Design review of a nanobody against an Enterobacterales NIPSNAP family protein

The target, a NIPSNAP family protein from Enterobacterales or possibly one domain of it: MPNVIEVLQYTLNPGTGDAFHSVMKCQSVPLHTSCGINVLRFGNSLHDNDNYYLVREFENLAKMEAVLAQFYADSRWREGPRSEIISMIQESHRVVMSGDLPIA

The starting nanobody, a VHH of 113 residues: DVQLVESGGGLVQPGGSLRLSCAASESLSSNQGMAWYRQGPGEQRELVAVILYFGATDYADSVKGRFTISRDNAKNMVYLLMSNLRPEDTAVYYCNRLKGGPWGQGTQVTVSS

Here is the predicted structure of the unmutated complex.
Amino acid sequence: MPNVIEVLQYTLNPGTGDAFHSVMKCQSVPLHTSCGINVLRFGNSLHDNDNYYLVREFENLAKMEAVLAQFYADSRWREGPRSEIISMIQESHRVVMSGDLPIA
Amino acid sequence: DVQLVESGGGLVQPGGSLRLSCAASESLSSNQGMAWYRQGPGEQRELVAVILYFGATDYADSVKGRFTISRDNAKNMVYLLMSNLRPEDTAVYYCNRLKGGPWGQGTQVTVSS
Repeated sequence: MPNVIEVLQYTLNPGTGDAFHSVMKCQSVPLHTSCGINVLRFGNSLHDNDNYYLVREFENLAKMEAVLAQFYADSRWREGPRSEIISMIQESHRVVMSGDLPIA
Repeated sequence: DVQLVESGGGLVQPGGSLRLSCAASESLSSNQGMAWYRQGPGEQRELVAVILYFGATDYADSVKGRFTISRDNAKNMVYLLMSNLRPEDTAVYYCNRLKGGPWGQGTQVTVSS
């Protein structure tokens, strides 16, 4: 079974894109790594600085569910960057896809 | 609604220093990050420095090593210590919460020989 890739898109409060990136770069992504979560890419959209993406990789769907539940329950998340991150996100959308690339 | 008032700007020679202050109209939660931004003539407002929850900081590459953000929650103040100033640091400087909100009038910093 191929790995699975989760793509998250965030619409942020106007004008907060760079500040959000600081929280992701300095706190959230390092915490992901310390919890064994592979972050493939993250950043501001080139066309809209207040549009943000986070791409994470997991072994399979069941592992994704288990690892994310553990990550979001971790006190380092709940008492760390969670409050700031949630306050800056207006909308969030999620796509989960196979790590295999489809042939067009 | 929190009002933020920036001060401490002025005219300074290259290589000089200034300390900017940001006064909040009401108590700032220690759970809220704060930031300094700047806007040069004809430019978009850009992030300069952030101070995050529990005191972690981050800086734009153009000011790293020269600027220091700090805060005093007991006084509802945020500071930006600017050292080794350059002409390209000339801008109106604003503070704001990381989550955004109303902008103050800012404080003008002019670096000129």

The site was mostly helical and spanned two stretches of the target, Asn13 to Gln27 and Glu79 to Met88. Numbering here is sequential along each chain and follows no antibody scheme. All structures and effects on binding came from a prediction model, and none from laboratory measurement.

Along the first stretch, the binder's framework residue Leu47 rested on target Asp18. From CDR2, Val50 met target Ser22, and Leu52 lay against target Val23 and Gln27. Binder Asp58 hydrogen-bonded to target Ser22, touched Cys26 and formed a salt bridge with Lys25. Along the second stretch, binder Tyr53 covered target Gly80, and the backbone of Gly33 in CDR1 hydrogen-bonded to target Glu84. CDR3 reached both stretches: Leu98 sat against target Ala19 and Glu84, while Lys99 leaned on target Ser87 and made a backbone hydrogen bond to target Asn13.

Each variant was made from the baseline, meaning the best nanobody so far, and compared with it. The first had lysine in place of Phe54, serine in place of Asp58 and tryptophan in place of Leu98. Predicted binding was greatly reduced, and the model could not place the nanobody reliably. Serine lacks the charge that paired with target Lys25, and tryptophan may have been too bulky beside target Ala19 and Glu84, but these effects could not be separated.

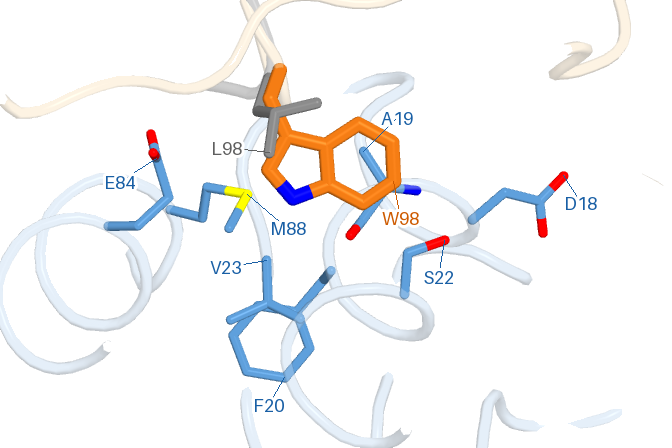
Tryptophan in place of Leu98, overlaid on the baseline pose, with the old side chain gray, the new one orange and target residues, including Ala19 and Glu84, blue. The close-ups each come from a single predicted structure, whose polar contacts are dashed; the discussion ignores those that don't recur across predictions.

With alanine in place of Gly33, glutamate in place of Phe54 and methionine in place of Ala56, computed binding went down. No dependable complex emerged. Binder Ala56 had made no lasting contact, and Phe54 had only grazed target Glu79. A new acid near that glutamate, or a methyl group where the backbone approached target Glu84, could have been responsible.

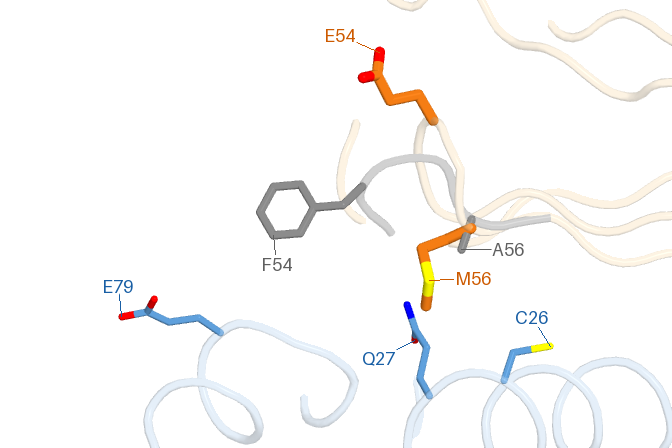
Methionine in place of Ala56 and glutamate in place of Phe54, overlaid near target Cys26, Gln27 and Glu79.

Leucine in place of Phe54, on its own, was predicted to improve binding. The phenyl ring had brushed target Glu79, whereas the smaller leucine made no consistent contact, so the contacts did not explain the gain. This variant became the baseline.

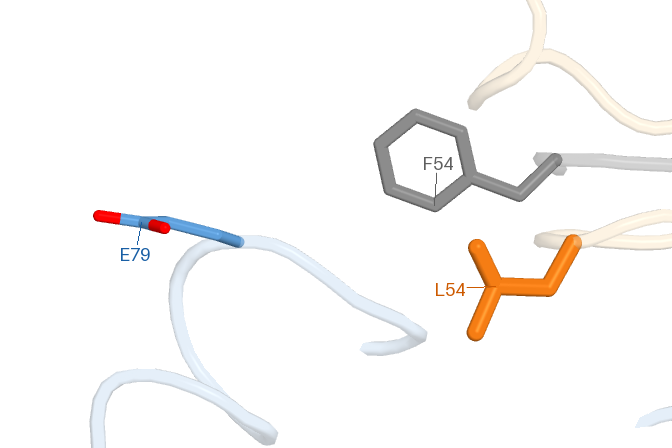
Leucine in place of Phe54, near target Glu79.

Aspartate in place of Asn31 and threonine in place of Asp58 sent computed binding sharply down, leaving the nanobody's position uncertain. Binder Asn31 had lightly touched target Glu79 and Glu84. The pair thus added a negative charge near two acids and removed one beside target Lys25, both plausibly unfavorable.

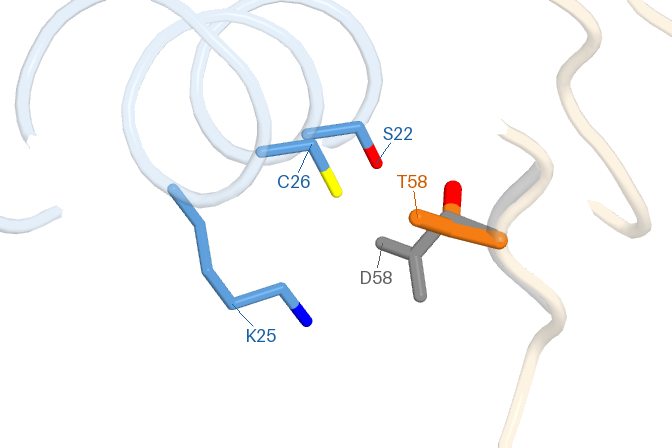
Threonine in place of Asp58, overlaid near target Ser22, Lys25 and Cys26.

Arginine in place of Asp58 with phenylalanine in place of Leu98 made the nanobody far less likely to bind, by the model. The new contacts could not be trusted, but arginine may have repelled target Lys25. A rigid ring may also have fitted poorly against target Ala19 and Met88, where the leucine sat in this baseline.

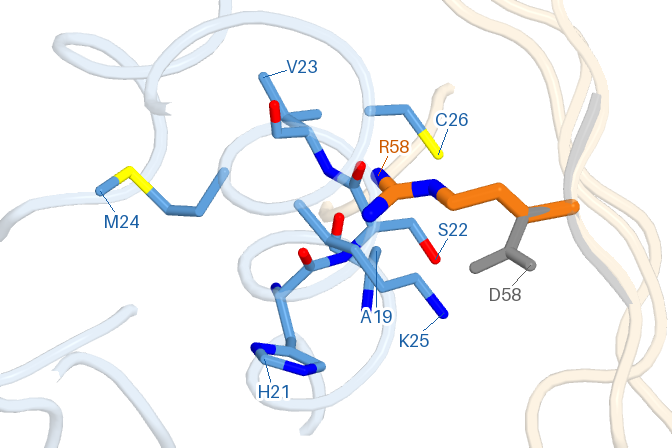
Arginine in place of Asp58, overlaid near target Ser22, Lys25 and Cys26.

Isoleucine in place of Thr57 and asparagine in place of Leu98 were predicted to impair binding severely, with no settled interface. Binder Thr57 had only skimmed target Cys26. The likelier cost was a polar amide against the nonpolar side chains of target Ala19 and Met88, although neither substitution was isolated.

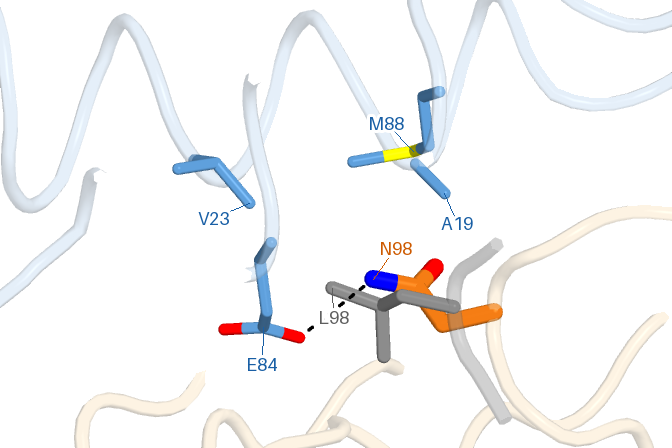
Asparagine in place of Leu98, near target Ala19, Glu84 and Met88.

The next variant carried tyrosine in place of Leu52 and glutamate in place of Asp58. Predicted binding fell steeply, and the docking became unreliable. Tyrosine may have crowded target Val23, Cys26 and Gln27, which the leucine had contacted. Glutamate kept the charge, but its extra carbon could have misaligned the bonds to target Ser22 and Lys25.

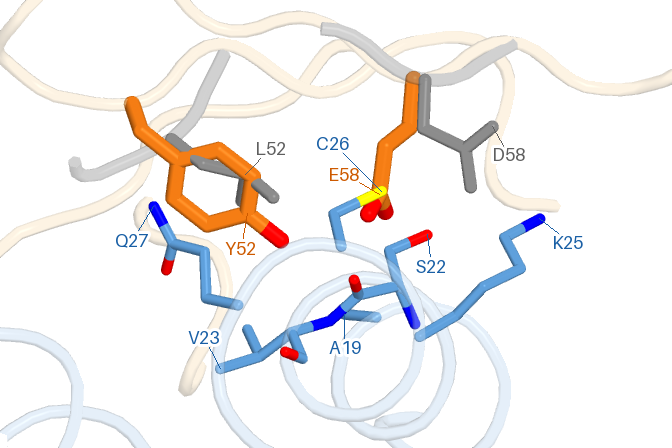
Glutamate in place of Asp58 and tyrosine in place of Leu52, overlaid near target Val23, Lys25 and Gln27.

With histidine in place of Gln32 and arginine in place of Gly33, computed binding dropped a long way and no clear arrangement remained. Binder Gln32 had been only marginally in contact with target Glu84. Although arginine complements that acid in charge, a large side chain at position 33 may have blocked the close approach needed for the backbone hydrogen bond.

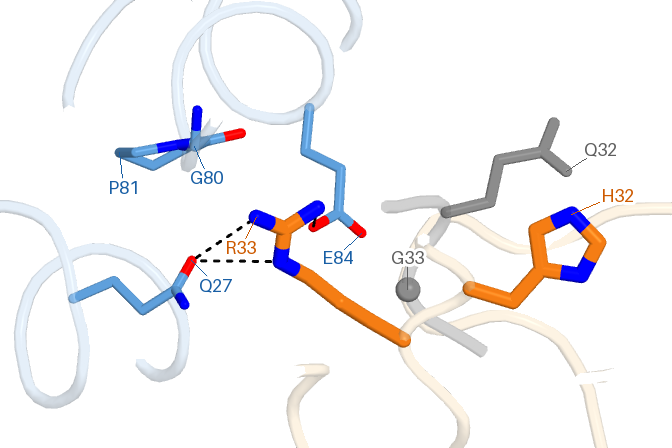
Arginine in place of Gly33 and histidine in place of Gln32, near target Gly80 and Glu84.

Isoleucine in place of Leu52, glycine in place of Tyr53 and isoleucine in place of Thr57 greatly reduced predicted binding. The interface was unresolved. In the baseline, Tyr53 had covered target Gln27, Glu79 and Gly80 and made a backbone hydrogen bond to Gln27. Losing the ring probably left that surface bare, while isoleucine's different branching may have disturbed the neighboring fit.

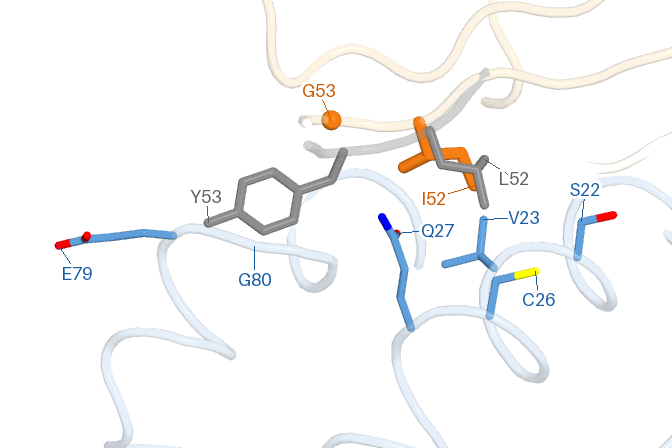
Isoleucine in place of Leu52 and glycine in place of Tyr53, overlaid near target Val23, Gln27 and Gly80.

A variant with serine in place of Gly33 and aspartate in place of Leu98 was much less likely to bind, by the model, which found no convincing complex. Aspartate put a charge where leucine had met target Ala19 and Met88, close to the acidic Glu84. Serine may have added crowding nearby.

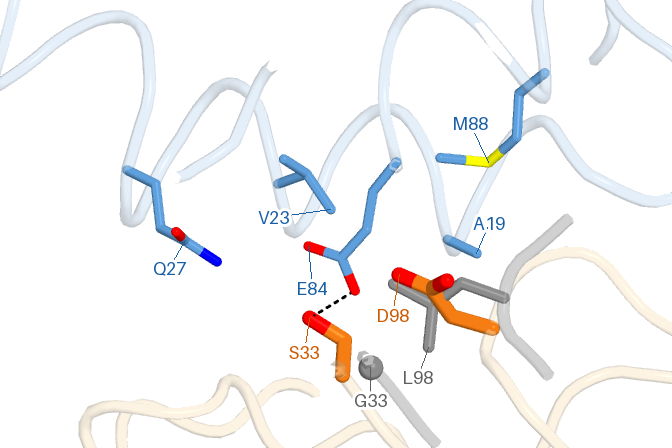
Aspartate in place of Leu98 and serine in place of Gly33, near target Ala19, Glu84 and Met88.

Lysine in place of Gly33 and isoleucine in place of Leu98 lowered computed binding heavily and left the orientation in doubt. Isoleucine preserved the hydrophobic character facing target Met88, which pointed toward lysine's bulk beside target Glu84 as the problem. The altered shape at position 98 could not be excluded, however.

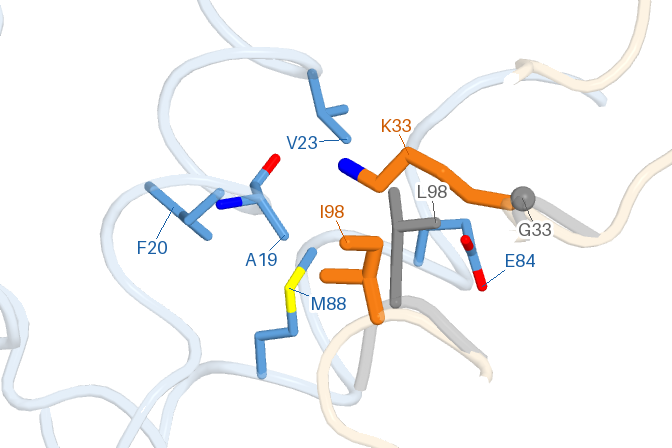
Isoleucine in place of Leu98 and lysine in place of Gly33, overlaid near target Ala19, Glu84 and Met88.

Glutamate in place of Leu52, glycine in place of Leu98 and isoleucine in place of Gly100 were together predicted to impair binding greatly. No reliable contacts could be read. Both leucines that had covered nonpolar surface, around target Val23 and Met88, were gone, which probably mattered more than added bulk where Gly100 had grazed target Thr16.

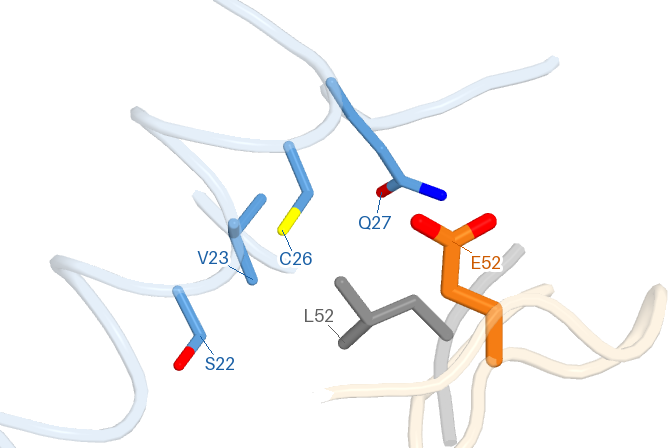
Glutamate in place of Leu52, overlaid near target Val23, Cys26 and Gln27.

Lysine in place of Thr57 came with glutamate in place of both Asp58 and Gly100. Predicted binding was much reduced, without a credible placement. The longer acid at position 58 may again have suited target Ser22 and Lys25 poorly, though the new charges near target Cys26 and Thr16 were also possible causes.

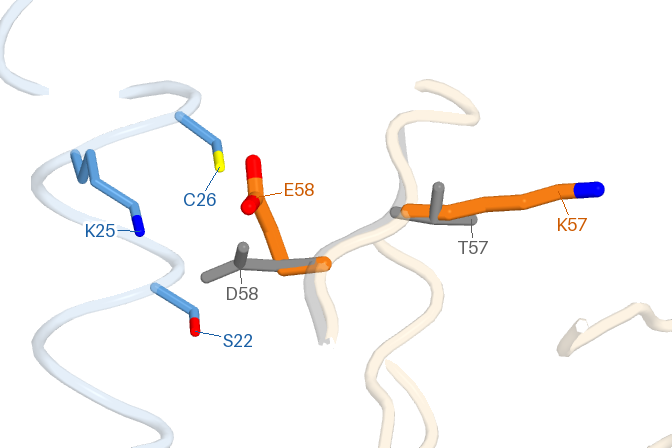
Glutamate in place of Asp58 and lysine in place of Thr57, overlaid near target Ser22, Lys25 and Cys26.

For serine in place of both Val50 and Leu52, plus asparagine in place of Asp58, computed binding went far down and the complex was poorly defined. Small polar serines would offer less surface to target Ser22 and Val23. Asparagine resembles aspartate in shape but could not keep the salt bridge to target Lys25.

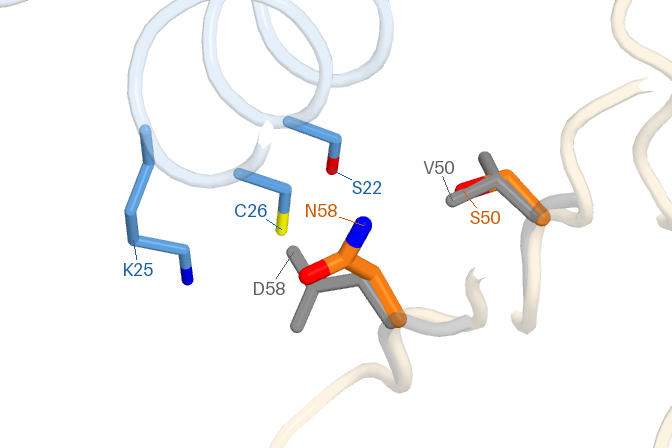
Asparagine in place of Asp58 and serine in place of Val50, overlaid near target Ser22, Lys25 and Cys26.

Lysine in place of Leu98, as a single substitution, was predicted to impair binding severely. The model no longer settled on a binding mode, and here the loss belonged to one position. Target Ala19 and Met88 apparently favored a nonpolar partner, since burying a charge against them would cost it its surrounding water.

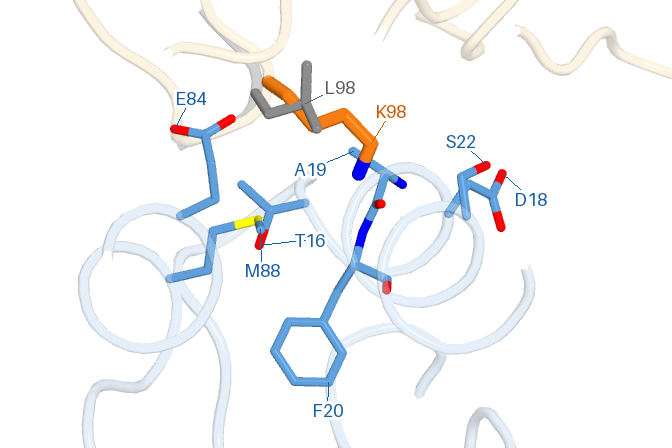
Lysine in place of Leu98, overlaid near target Ala19, Glu84 and Met88.

Leucine in place of Lys99, also alone, made binding far less likely by the model, with no trustworthy geometry. The hydrogen bond to target Asn13 had used the backbone, yet the side chain evidently mattered too. A branched hydrocarbon may have suited the polar surface at target Ser87 less well than flexible lysine.

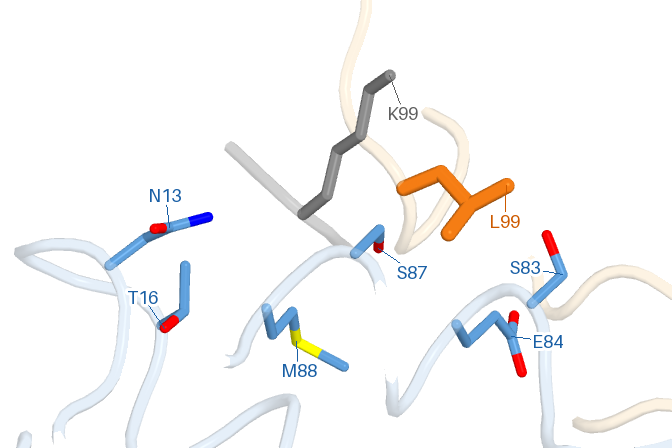
Leucine in place of Lys99, near target Asn13 and Ser87.

Isoleucine in place of Gly33, asparagine in place of Leu52 and arginine in place of Lys99 brought a large fall in predicted binding and an indeterminate interface. Crowding at target Glu84 and lost hydrophobic contact with target Val23 were both plausible, so little could be concluded about the more conservative arginine. The baseline still carried only Leu54 as a substitution.

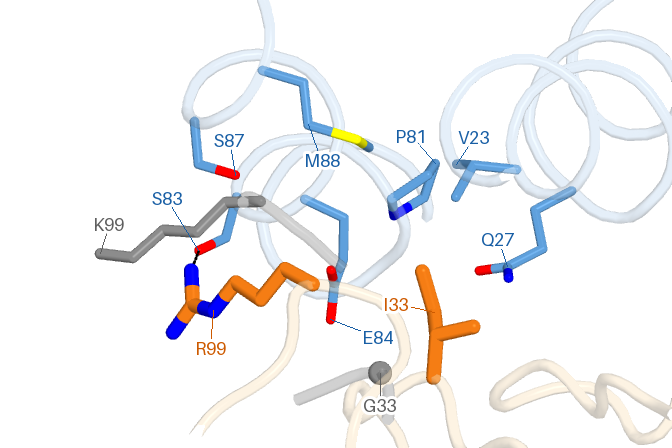
Arginine in place of Lys99 and isoleucine in place of Gly33, near target Glu84 and Ser87.

With arginine in place of Gln32, methionine in place of Tyr53 and aspartate in place of Gly55, computed binding went up. Where glutamine had scarcely reached target Glu84, the longer, positive arginine formed a salt bridge with it and a hydrogen bond to target Ser83. Methionine still covered target Gln27 and Gly80 and added Pro81, but lost the Glu79 contact and the backbone bond to Gln27. Binder Asp55, like the glycine, made no persistent contact. Arginine offered the most evident explanation, though it was not tested alone, and all three substitutions entered the baseline.

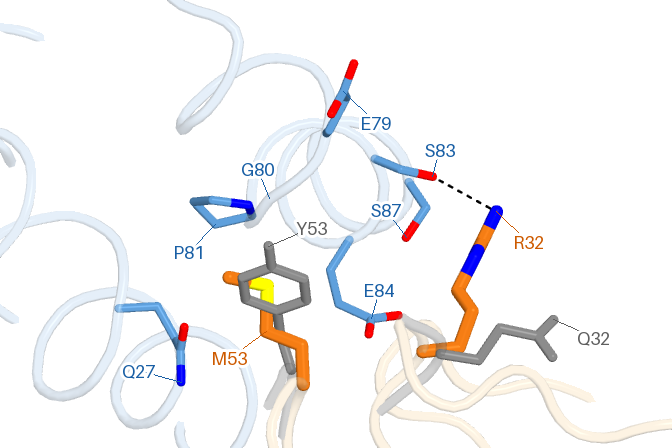
Methionine in place of Tyr53 and arginine in place of Gln32, near target Gln27, Gly80, Ser83 and Glu84.

Tryptophan in place of Met53 and glutamine in place of Lys99 improved predicted binding. Tryptophan gave up target Pro81 but lay across Gln27, Glu79 and Gly80, and the backbone bond to Gln27 returned. A broad ring plausibly suited the exposed backbone at that glycine. Glutamine kept lysine's contacts with target Asn13 and Ser87 and added a hydrogen bond to the serine, so position 99 did not require a charge. Binder Arg32 also settled against target Ser83 and Glu84. Both substitutions were kept, with their separate contributions unknown.

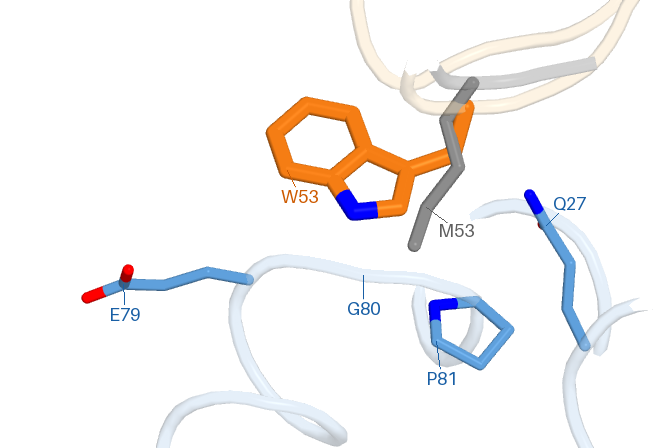
Tryptophan in place of Met53, near target Gln27, Glu79, Gly80 and Pro81.

That variant was the best overall, with a confidently modelled interface and predicted binding far above the start. It carried Arg32, Trp53, Leu54, Asp55 and Gln99 as its substitutions: DVQLVESGGGLVQPGGSLRLSCAASESLSSNRGMAWYRQGPGEQRELVAVILWLDATDYADSVKGRFTISRDNAKNMVYLLMSNLRPEDTAVYYCNRLQGGPWGQGTQVTVSS

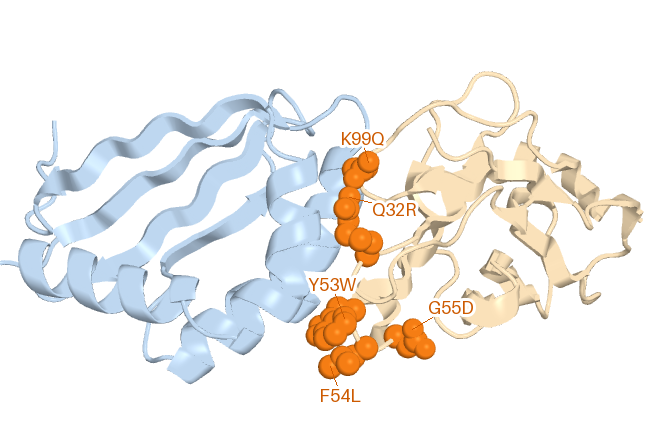
The whole final complex, with the target pale blue, the binder pale orange and side chains that differ from the start as orange spheres.

The predictions favored a binder that combined two hydrophobic contacts with well-matched polar ones. Binder Leu52 covered target Val23, Cys26 and Gln27, and Leu98 met target Ala19, Glu84 and Met88, supported by framework Leu47 on target Asp18 and Ala19. A short acid at binder position 58 suited target Ser22 and Lys25, and glycine at 33 bonded through its backbone to target Glu84. Arginine at 32 paired with that same acid and, in the final complex, hydrogen-bonded to target Ser83 and Ser87. The model also favored a large aromatic at 53 over target Gly80, although methionine was accommodated, along with leucine over phenylalanine at 54 and a flexible polar side chain at 99 beside target Ser87.

The clearest things to avoid, by the model, were lysine at binder position 98 and leucine at 99, each tested alone. Every variant that replaced Gly33, Leu52, Asp58 or Leu98 had reduced predicted binding, even when the replacement was conservative. The first three were changed only alongside other positions, so the case for keeping them rested on that consistent pattern and on their contacts.